Designing a minibinder for a DUF3427 domain-containing protein

The target is a DUF3427 domain-containing protein from the Bacteroidota/Chlorobiota group.

Target sequence: MAENKELNTELLFIDLIKSEQNFSPTTMYNDYAIREDLFHWQSQNAARPDTGKGLSYIRHQEDGKHILLFIREQKKDEFGNTMGYVFIGEGNFQKSTGSKPMNIQWALAEPLPHYLWNASAKLALG

Starting binder sequence: MDMVEVLYRLAQAGYKFRVFFNDEDSEPFNGEVIVDVESEDSITRYRYTFRNDELVAVEKEILYKN

Folding the sequences together gives this model.
């Protein structure tokens, strides 16, 4: 993720399929679409809802903070080429649960591209 | 102008775009941002190239659909 404080903007770069070196079976599916316009995202491990970055996600609308969401299916395609992240829109905070990490639901003004929705649904079934 | 500012401006203008990272780590950013703007007869492709979190090139190409 990346941030610019002058613009009060944070970018979230999200892989639907996590890199093998940094995940276990239980962390492989932490980020997924609930609906075409509602995306579940698990925060960084240090984030908590009552202070710091975690609170800023909850309060982003009040604070004028922009959360920009970028999604790709996985890091490498079947030929070994690095895949690009697709900008899917600004996230609007809907709900959070948990702490260290938080589980956040981001509403999207426009639905996910169909192929990304299909990719997310396939992983959730599988 | 850094990556976040470029992507913020693209987002605010309503563009569709993709971000490619050149290396294993996302920091500092080395990579490209690809924006395709479609019209009836062509696609205008803008390529923003970043090295060490800094924008170093902007390229424009027009791809005619025939």
């Amino acid at each position: 993720m990346a941030e610019n404080k002058e613009l009060n903007t944070e970018l979230l770069f999200i892989d639907l399929i996590k890199s093998e070196q940094n995940f276990s079976p239980t962390t492989m599916y932490n980020d997924y679409a609930i609906r075409e316009d509602l995306f579940h995202w698990q925060s960084q491990n240090a984030a908590r809802p009552d202070t710091g970055k975690g609170l800023s996600y909850i309060r982003h609308q009040e604070d004028g903070k922009h959360i920009l969401l970028f999604i790709r299916e996985q890091k490498k395609d079947e030929f070994g080429n690095t895949m690009g992240y697709v900008f899917i829109g600004e996230g609007n905070f809907q709900k959070s649960t948990g702490s260290k990490p938080m589980n956040i639901q981001w509403a999207l003004a426009e639905p996910l591209p169909h192929y990304l929705w299909n990719a997310s649904a396939k992983l959730a079934l599988g | 102008m850094d990556m976040v500012e470029v992507l913020y401006r693209l987002a605010q203008a309503g563009y569709k775009f993709r971000v490619f990272f050149n290396d294993e780590d996302s920091e500092p950013f080395n990579g490209e941002v690809i924006v395709d703007v479609e019209s009836e007869d062509s696609i205008t492709r803008y390529r923003y190239t970043f090295r060490n979190d800094e924008l170093v090139a902007v390229e424009k190409e027009i791809l005619y659909k025939n």

None of these binders was made or tested, so every structure and every effect on binding is a prediction.

1. What does V56I do to the starting binder, the first baseline? Predicted binding is essentially unchanged, and the baseline stays. Binder position 56 lies in the fourth strand, where neither valine nor the slightly larger isoleucine makes lasting contact with the target.

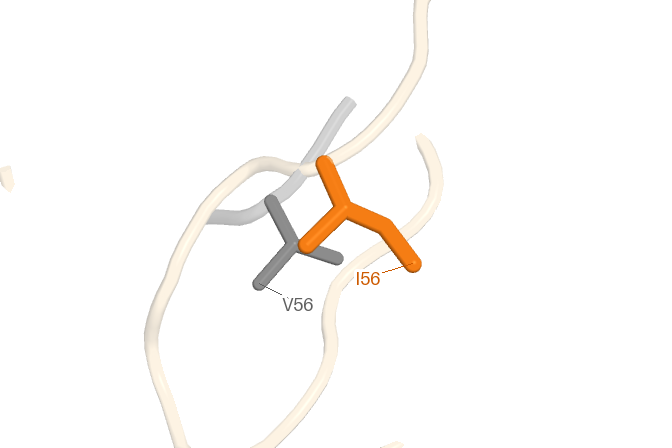
V56I with no target residue near enough to draw; close-ups show old side chains in gray, new ones in orange and target residues in blue. Each close-up shows one of several predicted models, with close polar atoms joined by dashes; the text goes by what most predictions agree on, which may be fewer bonds.

2. How does L7F + V19L + E24D + E27I fare? It is predicted to diminish binding and is dropped. In the binder's first helix, F7 meets target L11 and F70 as leucine did. In its first strand, L19 keeps valine's packing on target F13 and F70 and its backbone hydrogen bond to target Y85, while also packing against Y85. In the loop, the shorter D24 loses the salt bridge to target K75, and I27 has no stable contact. Crowding or the missing salt bridge could be responsible.

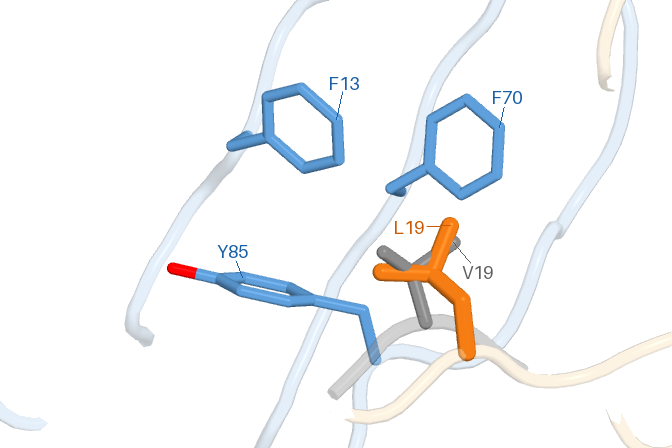
V19L with target F13, F70 and Y85.

3. What follows from D2V + E5T + A11M + F17W? The result is a large predicted loss, so the baseline holds. There, binder D2 hydrogen-bonds to target N4, E5 rests on target L7, A11 on target L68 and F87, and F17 on target F70 and F87. The edited binder cannot be placed reliably. Larger side chains at 11 and 17 may overfill the space around target F87, though no edit can be singled out.

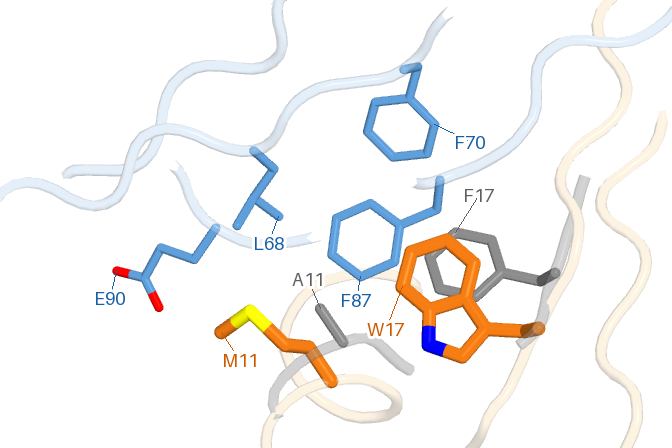
F17W and A11M with target L68, F70, F87 and E90.

4. What is the effect of V4W? It brings a predicted loss and is not kept. Binder V4, in the first helix, nestles among target A2, E3, N4, T9 and L11. Tryptophan keeps these contacts except T9, but its binder neighbors suffer: D2 loses its hydrogen bond to target N4, E5 leaves target L7, and binder L7 leaves target F70. The bulky ring probably props the helix away from the surface.

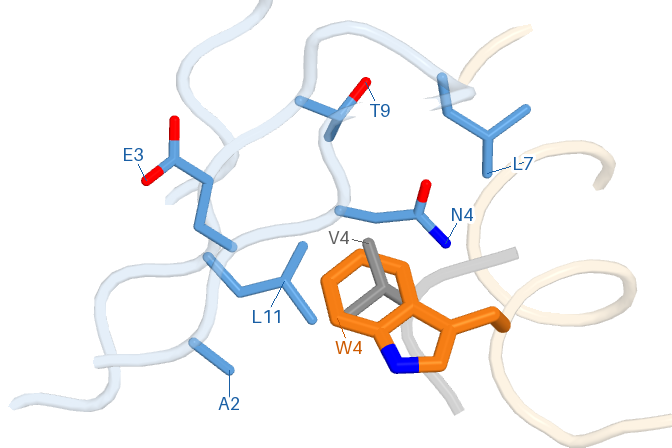
V4W with target A2, E3, N4, L7, T9 and L11.

5. How does V19W compare with the baseline? It is predicted to diminish binding sharply and is discarded. Binder V19 lies against target F13 and F70 while its backbone pairs with target Y85. With tryptophan, no dependable binding mode emerges. Valine suits a strand and takes little room, so the likely problem is a ring too big to fit while the backbones stay paired.

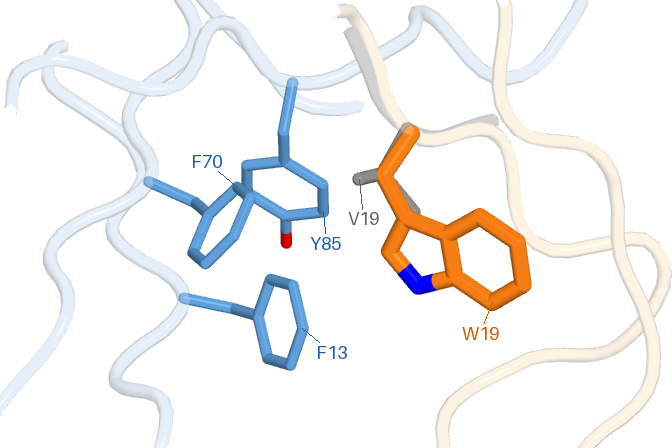
V19W with target F13, F70 and Y85.

6. What happens with L7V? This edit is predicted to boost binding, and the design becomes the baseline. Binder V7 touches target L11 and F70, just as leucine did. Elsewhere, binder M3 gains packing on target L11, while binder Q12 loses its hydrogen bond to target E90. A shorter nonpolar side chain may let the helix settle more comfortably on this hydrophobic patch.

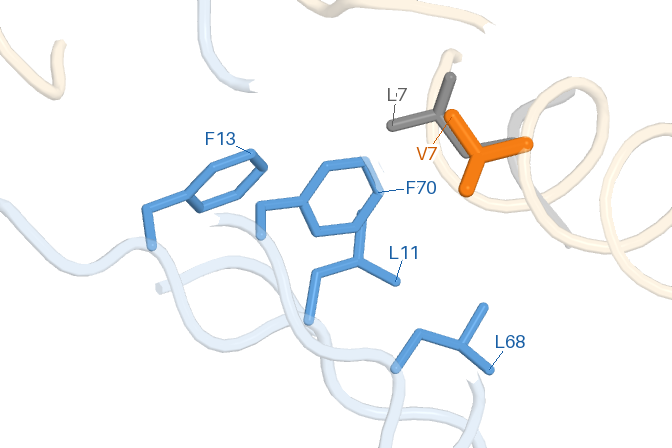
L7V with target L11, F13, L68 and F70.

7. Where does D2N + E5H + F21Q + E24Q lead? It gives a predicted loss, leaving the baseline in place. Binder N2 only grazes target N4, and H5 still rests on target L7. Binder Q21, in the first strand, hardly reaches target F13 and Y85, where phenylalanine packed. Position 24 gives up an already faint contact with target K75, and binder V4 slips off target A2 and T9. A polar amide plausibly suits the aromatic patch at 21 poorly, but the edits share the result.

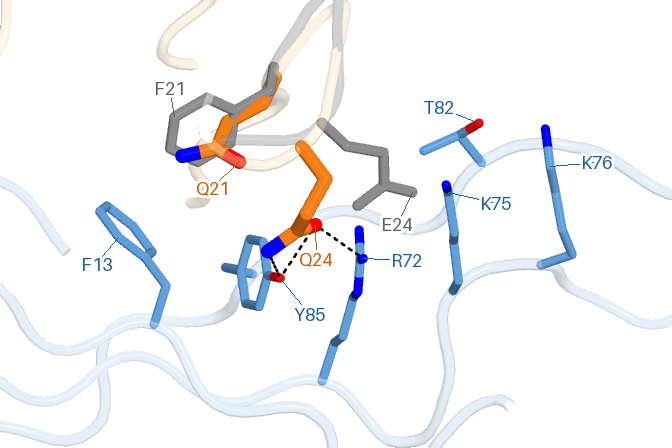
F21Q and E24Q with target F13, R72, K75, K76, T82 and Y85.

8. What does F17D do? It is predicted to diminish binding and is set aside. Binder F17, in the loop before the first strand, packs on target F70 and F87. Aspartate keeps the backbone hydrogen bond to F87, but the binder shifts, and D17 now touches target P113 and hydrogen-bonds to target Y115. Binder M3, A11 and K16 gain packing, while R18 leaves target Y85 and V86 and V19 leaves target F13. The new contacts apparently cannot replace a ring that anchors the strand.

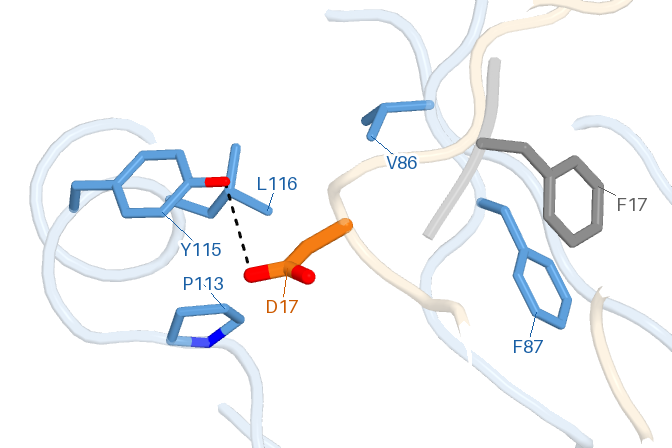
F17D with target V86, F87, P113, Y115 and L116, the old binder laid onto the new pose.

9. How does D2A + Y8P + F20I + F21Y turn out? Predicted binding stays about level, so the baseline is retained. Binder A2 loses the hydrogen bond to target N4, though the backbone of binder V4 forms one there. In the helix, P8 keeps target L7 and T9 but loses H66. In the strand, I20 keeps target G84 but loses M83, and Y21 preserves the packing on target F13 and Y85. Binder A11 gains target L68, while M3 and V4 shed some packing. These changes may offset one another.

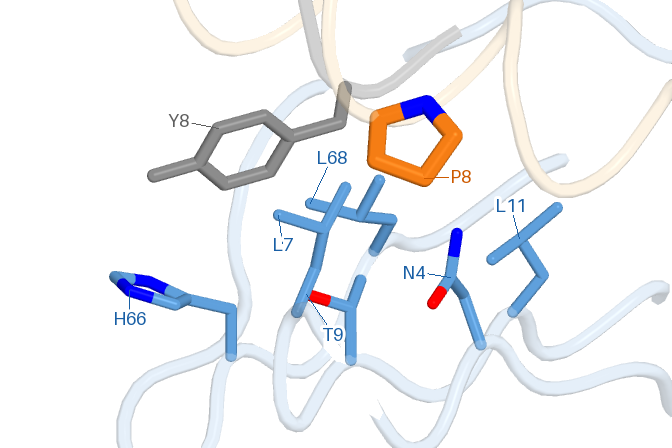
Y8P with target N4, L7, T9, L11, H66 and L68.

10. What comes of E5F + V7L + Y8F + F21Y? A predicted loss follows, and the edits are dropped. Binder F5, F8 and Y21 touch the same target residues as their predecessors. Binder L7 keeps target F70 but loses target L11. Restoring leucine undoes the edit from design 6, making it a reasonable suspect, although the other edits may contribute.

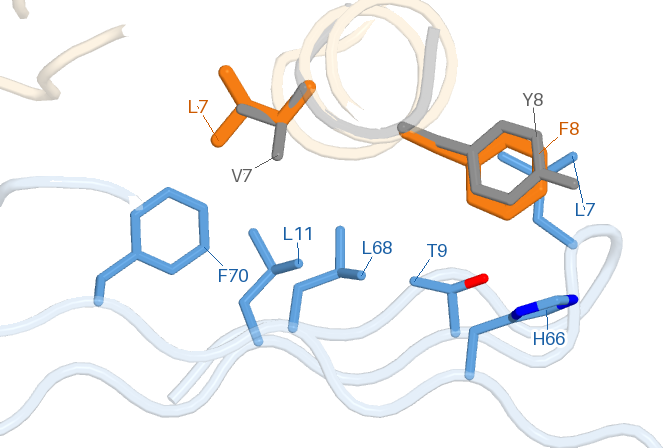
Y8F and V7L with target L7, T9, L11, H66, L68 and F70.

11. What is the outcome of D2T + V4Y + F17W + R18W? The predicted loss is severe, and the baseline stands. No trustworthy complex is obtained, so the new contacts are unknown. Besides altering binder D2, the edits put larger rings at position 4, by the target's N-terminal residues, at 17, by target F70 and F87, and at 18, by target Y85 and V86. Crowding is a plausible cause, consistent with V4W.

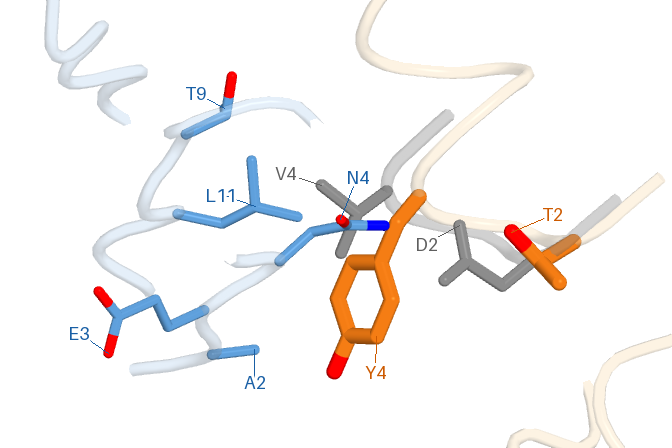
V4Y and D2T with target A2, E3, N4, T9 and L11.

12. How does M3L + V7A + R18E + V37I perform? It yields a predicted gain and becomes the baseline, with all its edits carried forward. Binder L3 packs on target L11, as methionine did. Binder A7 keeps L11 but no longer reaches target F70, and binder A11 gains target L68. Binder E18 lies on target Y85 and V86 despite the reversed charge, and I37, in the second strand, has no lasting target contact. Shrinking position 7 again may help the helix seat, but the credit belongs to the set.

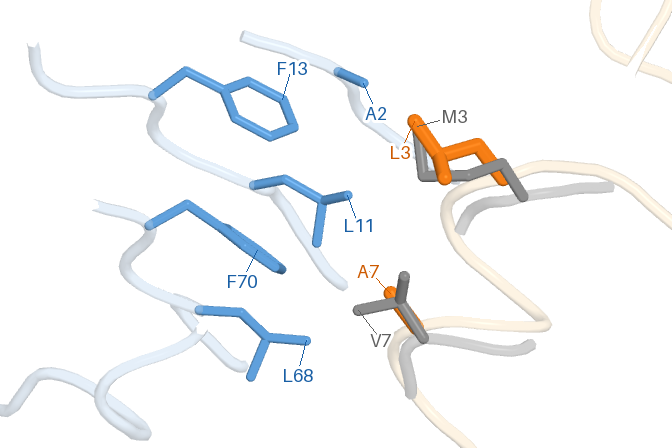
V7A and M3L with target A2, L11, F13, L68 and F70.

13. What results from A7E + Y15R + F21D + E24R? These edits are predicted to diminish binding greatly and are not adopted. The binder's position becomes uncertain. Acids replace binder A7, which rested on target L11, and F21, which rested on target F13 and Y85. Burying charge against such surfaces is costly and may explain the result. The loop residues at binder 15 and 24 had only brushed target F87 and K75.

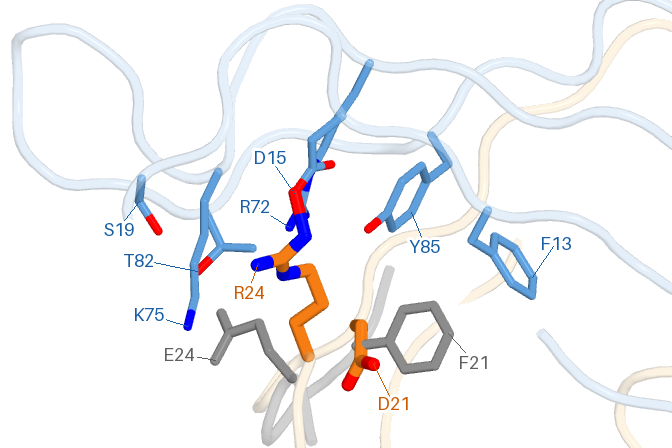
E24R and F21D with target F13, D15, S19, R72, K75, T82 and Y85.

14. What does A7Y + F17Y + E18F + F21V bring? It brings a large predicted loss, with no reliable placement of the binder, so the baseline remains. Binder position 7 grows into a ring beside target L11, 17 adds a hydroxyl near target F70 and F87, 18 turns aromatic over target Y85 and V86, and 21 loses the ring that met target F13 and Y85. Bulk at 7 runs against the earlier trend, but the cause is unresolved.

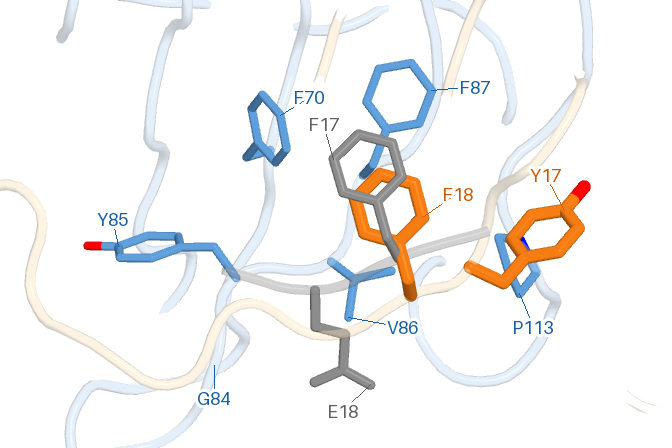
F17Y and E18F with target F70, G84, Y85, V86, F87 and P113, the variant laid onto the earlier design's pose.

15. How does L3D + A11V + F17V + V19A compare? It is predicted to diminish binding steeply and is discarded. Binder D3 leaves target L11, V11 loses target L68, V17 stops packing on target F87, and A19 no longer reaches target F13 or F70. Binder A7 also loses target L11, and E18 loses target Y85. The backbone hydrogen bonds at 17 and 19 survive, suggesting that strand pairing needs hydrophobic packing around it.

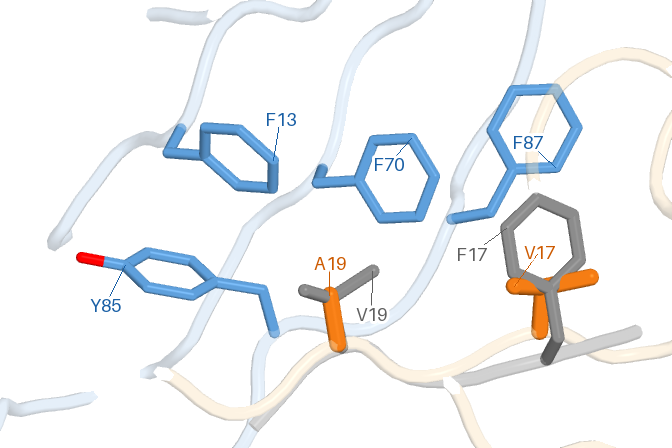
F17V and V19A with target F13, F70, Y85 and F87.

16. What is the effect of A7P + Q12N + F21L + E27F? A large predicted loss results, and the baseline is kept. Binder P7 still touches target L11, and L21 still meets target F13 and Y85. Binder N12 and F27 make no stable contact where there was little before. Binder F29 gains target A2, but L3 leaves target L11 and A11 leaves target L68. Proline may distort the helix, though a design with proline at 8 was tolerated, and the contacts do not fully explain so large a drop.

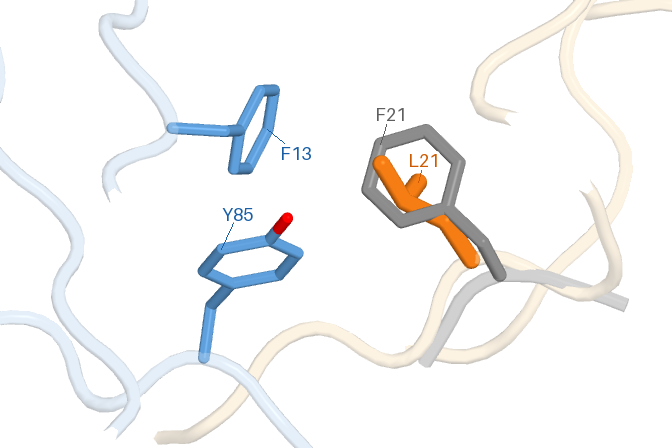
F21L with target F13 and Y85.

The best binder is design 12, which differs from the start by M3L + L7A + R18E + V37I. It has a confidently modelled interface and a large predicted gain over the starting binder.

Final binder sequence: MDLVEVAYRLAQAGYKFEVFFNDEDSEPFNGEVIVDIESEDSITRYRYTFRNDELVAVEKEILYKN

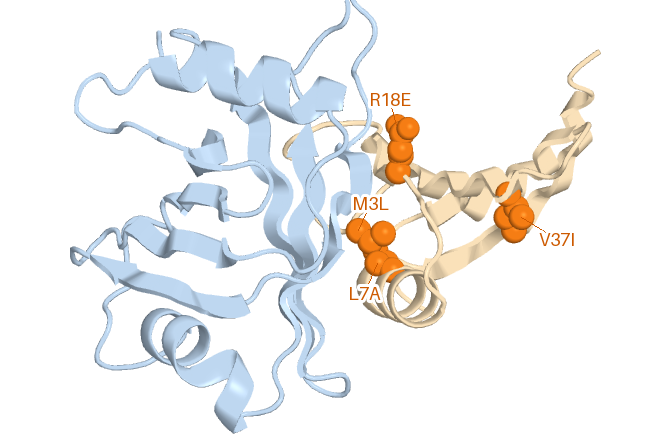
The final complex, with the target pale blue, the binder pale orange and side chains that differ from the start as orange spheres.

The predictions favor a binder that covers the target's hydrophobic L11, F13, L68, F70 and F87 with a close-fitting helix and a strand paired to target Y85 and F87. On the binder's helix, they favor a nonpolar residue at 3, compact valine at 4, small alanine or valine at 7, and alanine at 11. Along the strand and its preceding loop, they favor phenylalanine at 17, valine at 19 and an aromatic ring at 21, with backbone hydrogen bonds from 17 and 19. Binder position 18 accommodates either arginine or glutamate, and 2, 8 and 20 appear more forgiving.

The clearest things to avoid, each a predicted loss on its own, are tryptophan at binder 4 or 19 and aspartate at 17. Combined edits also caution against bulk at 7 or 11, charge at 3, 7 or 21, proline at 7, and shrinking 17 and 19 together.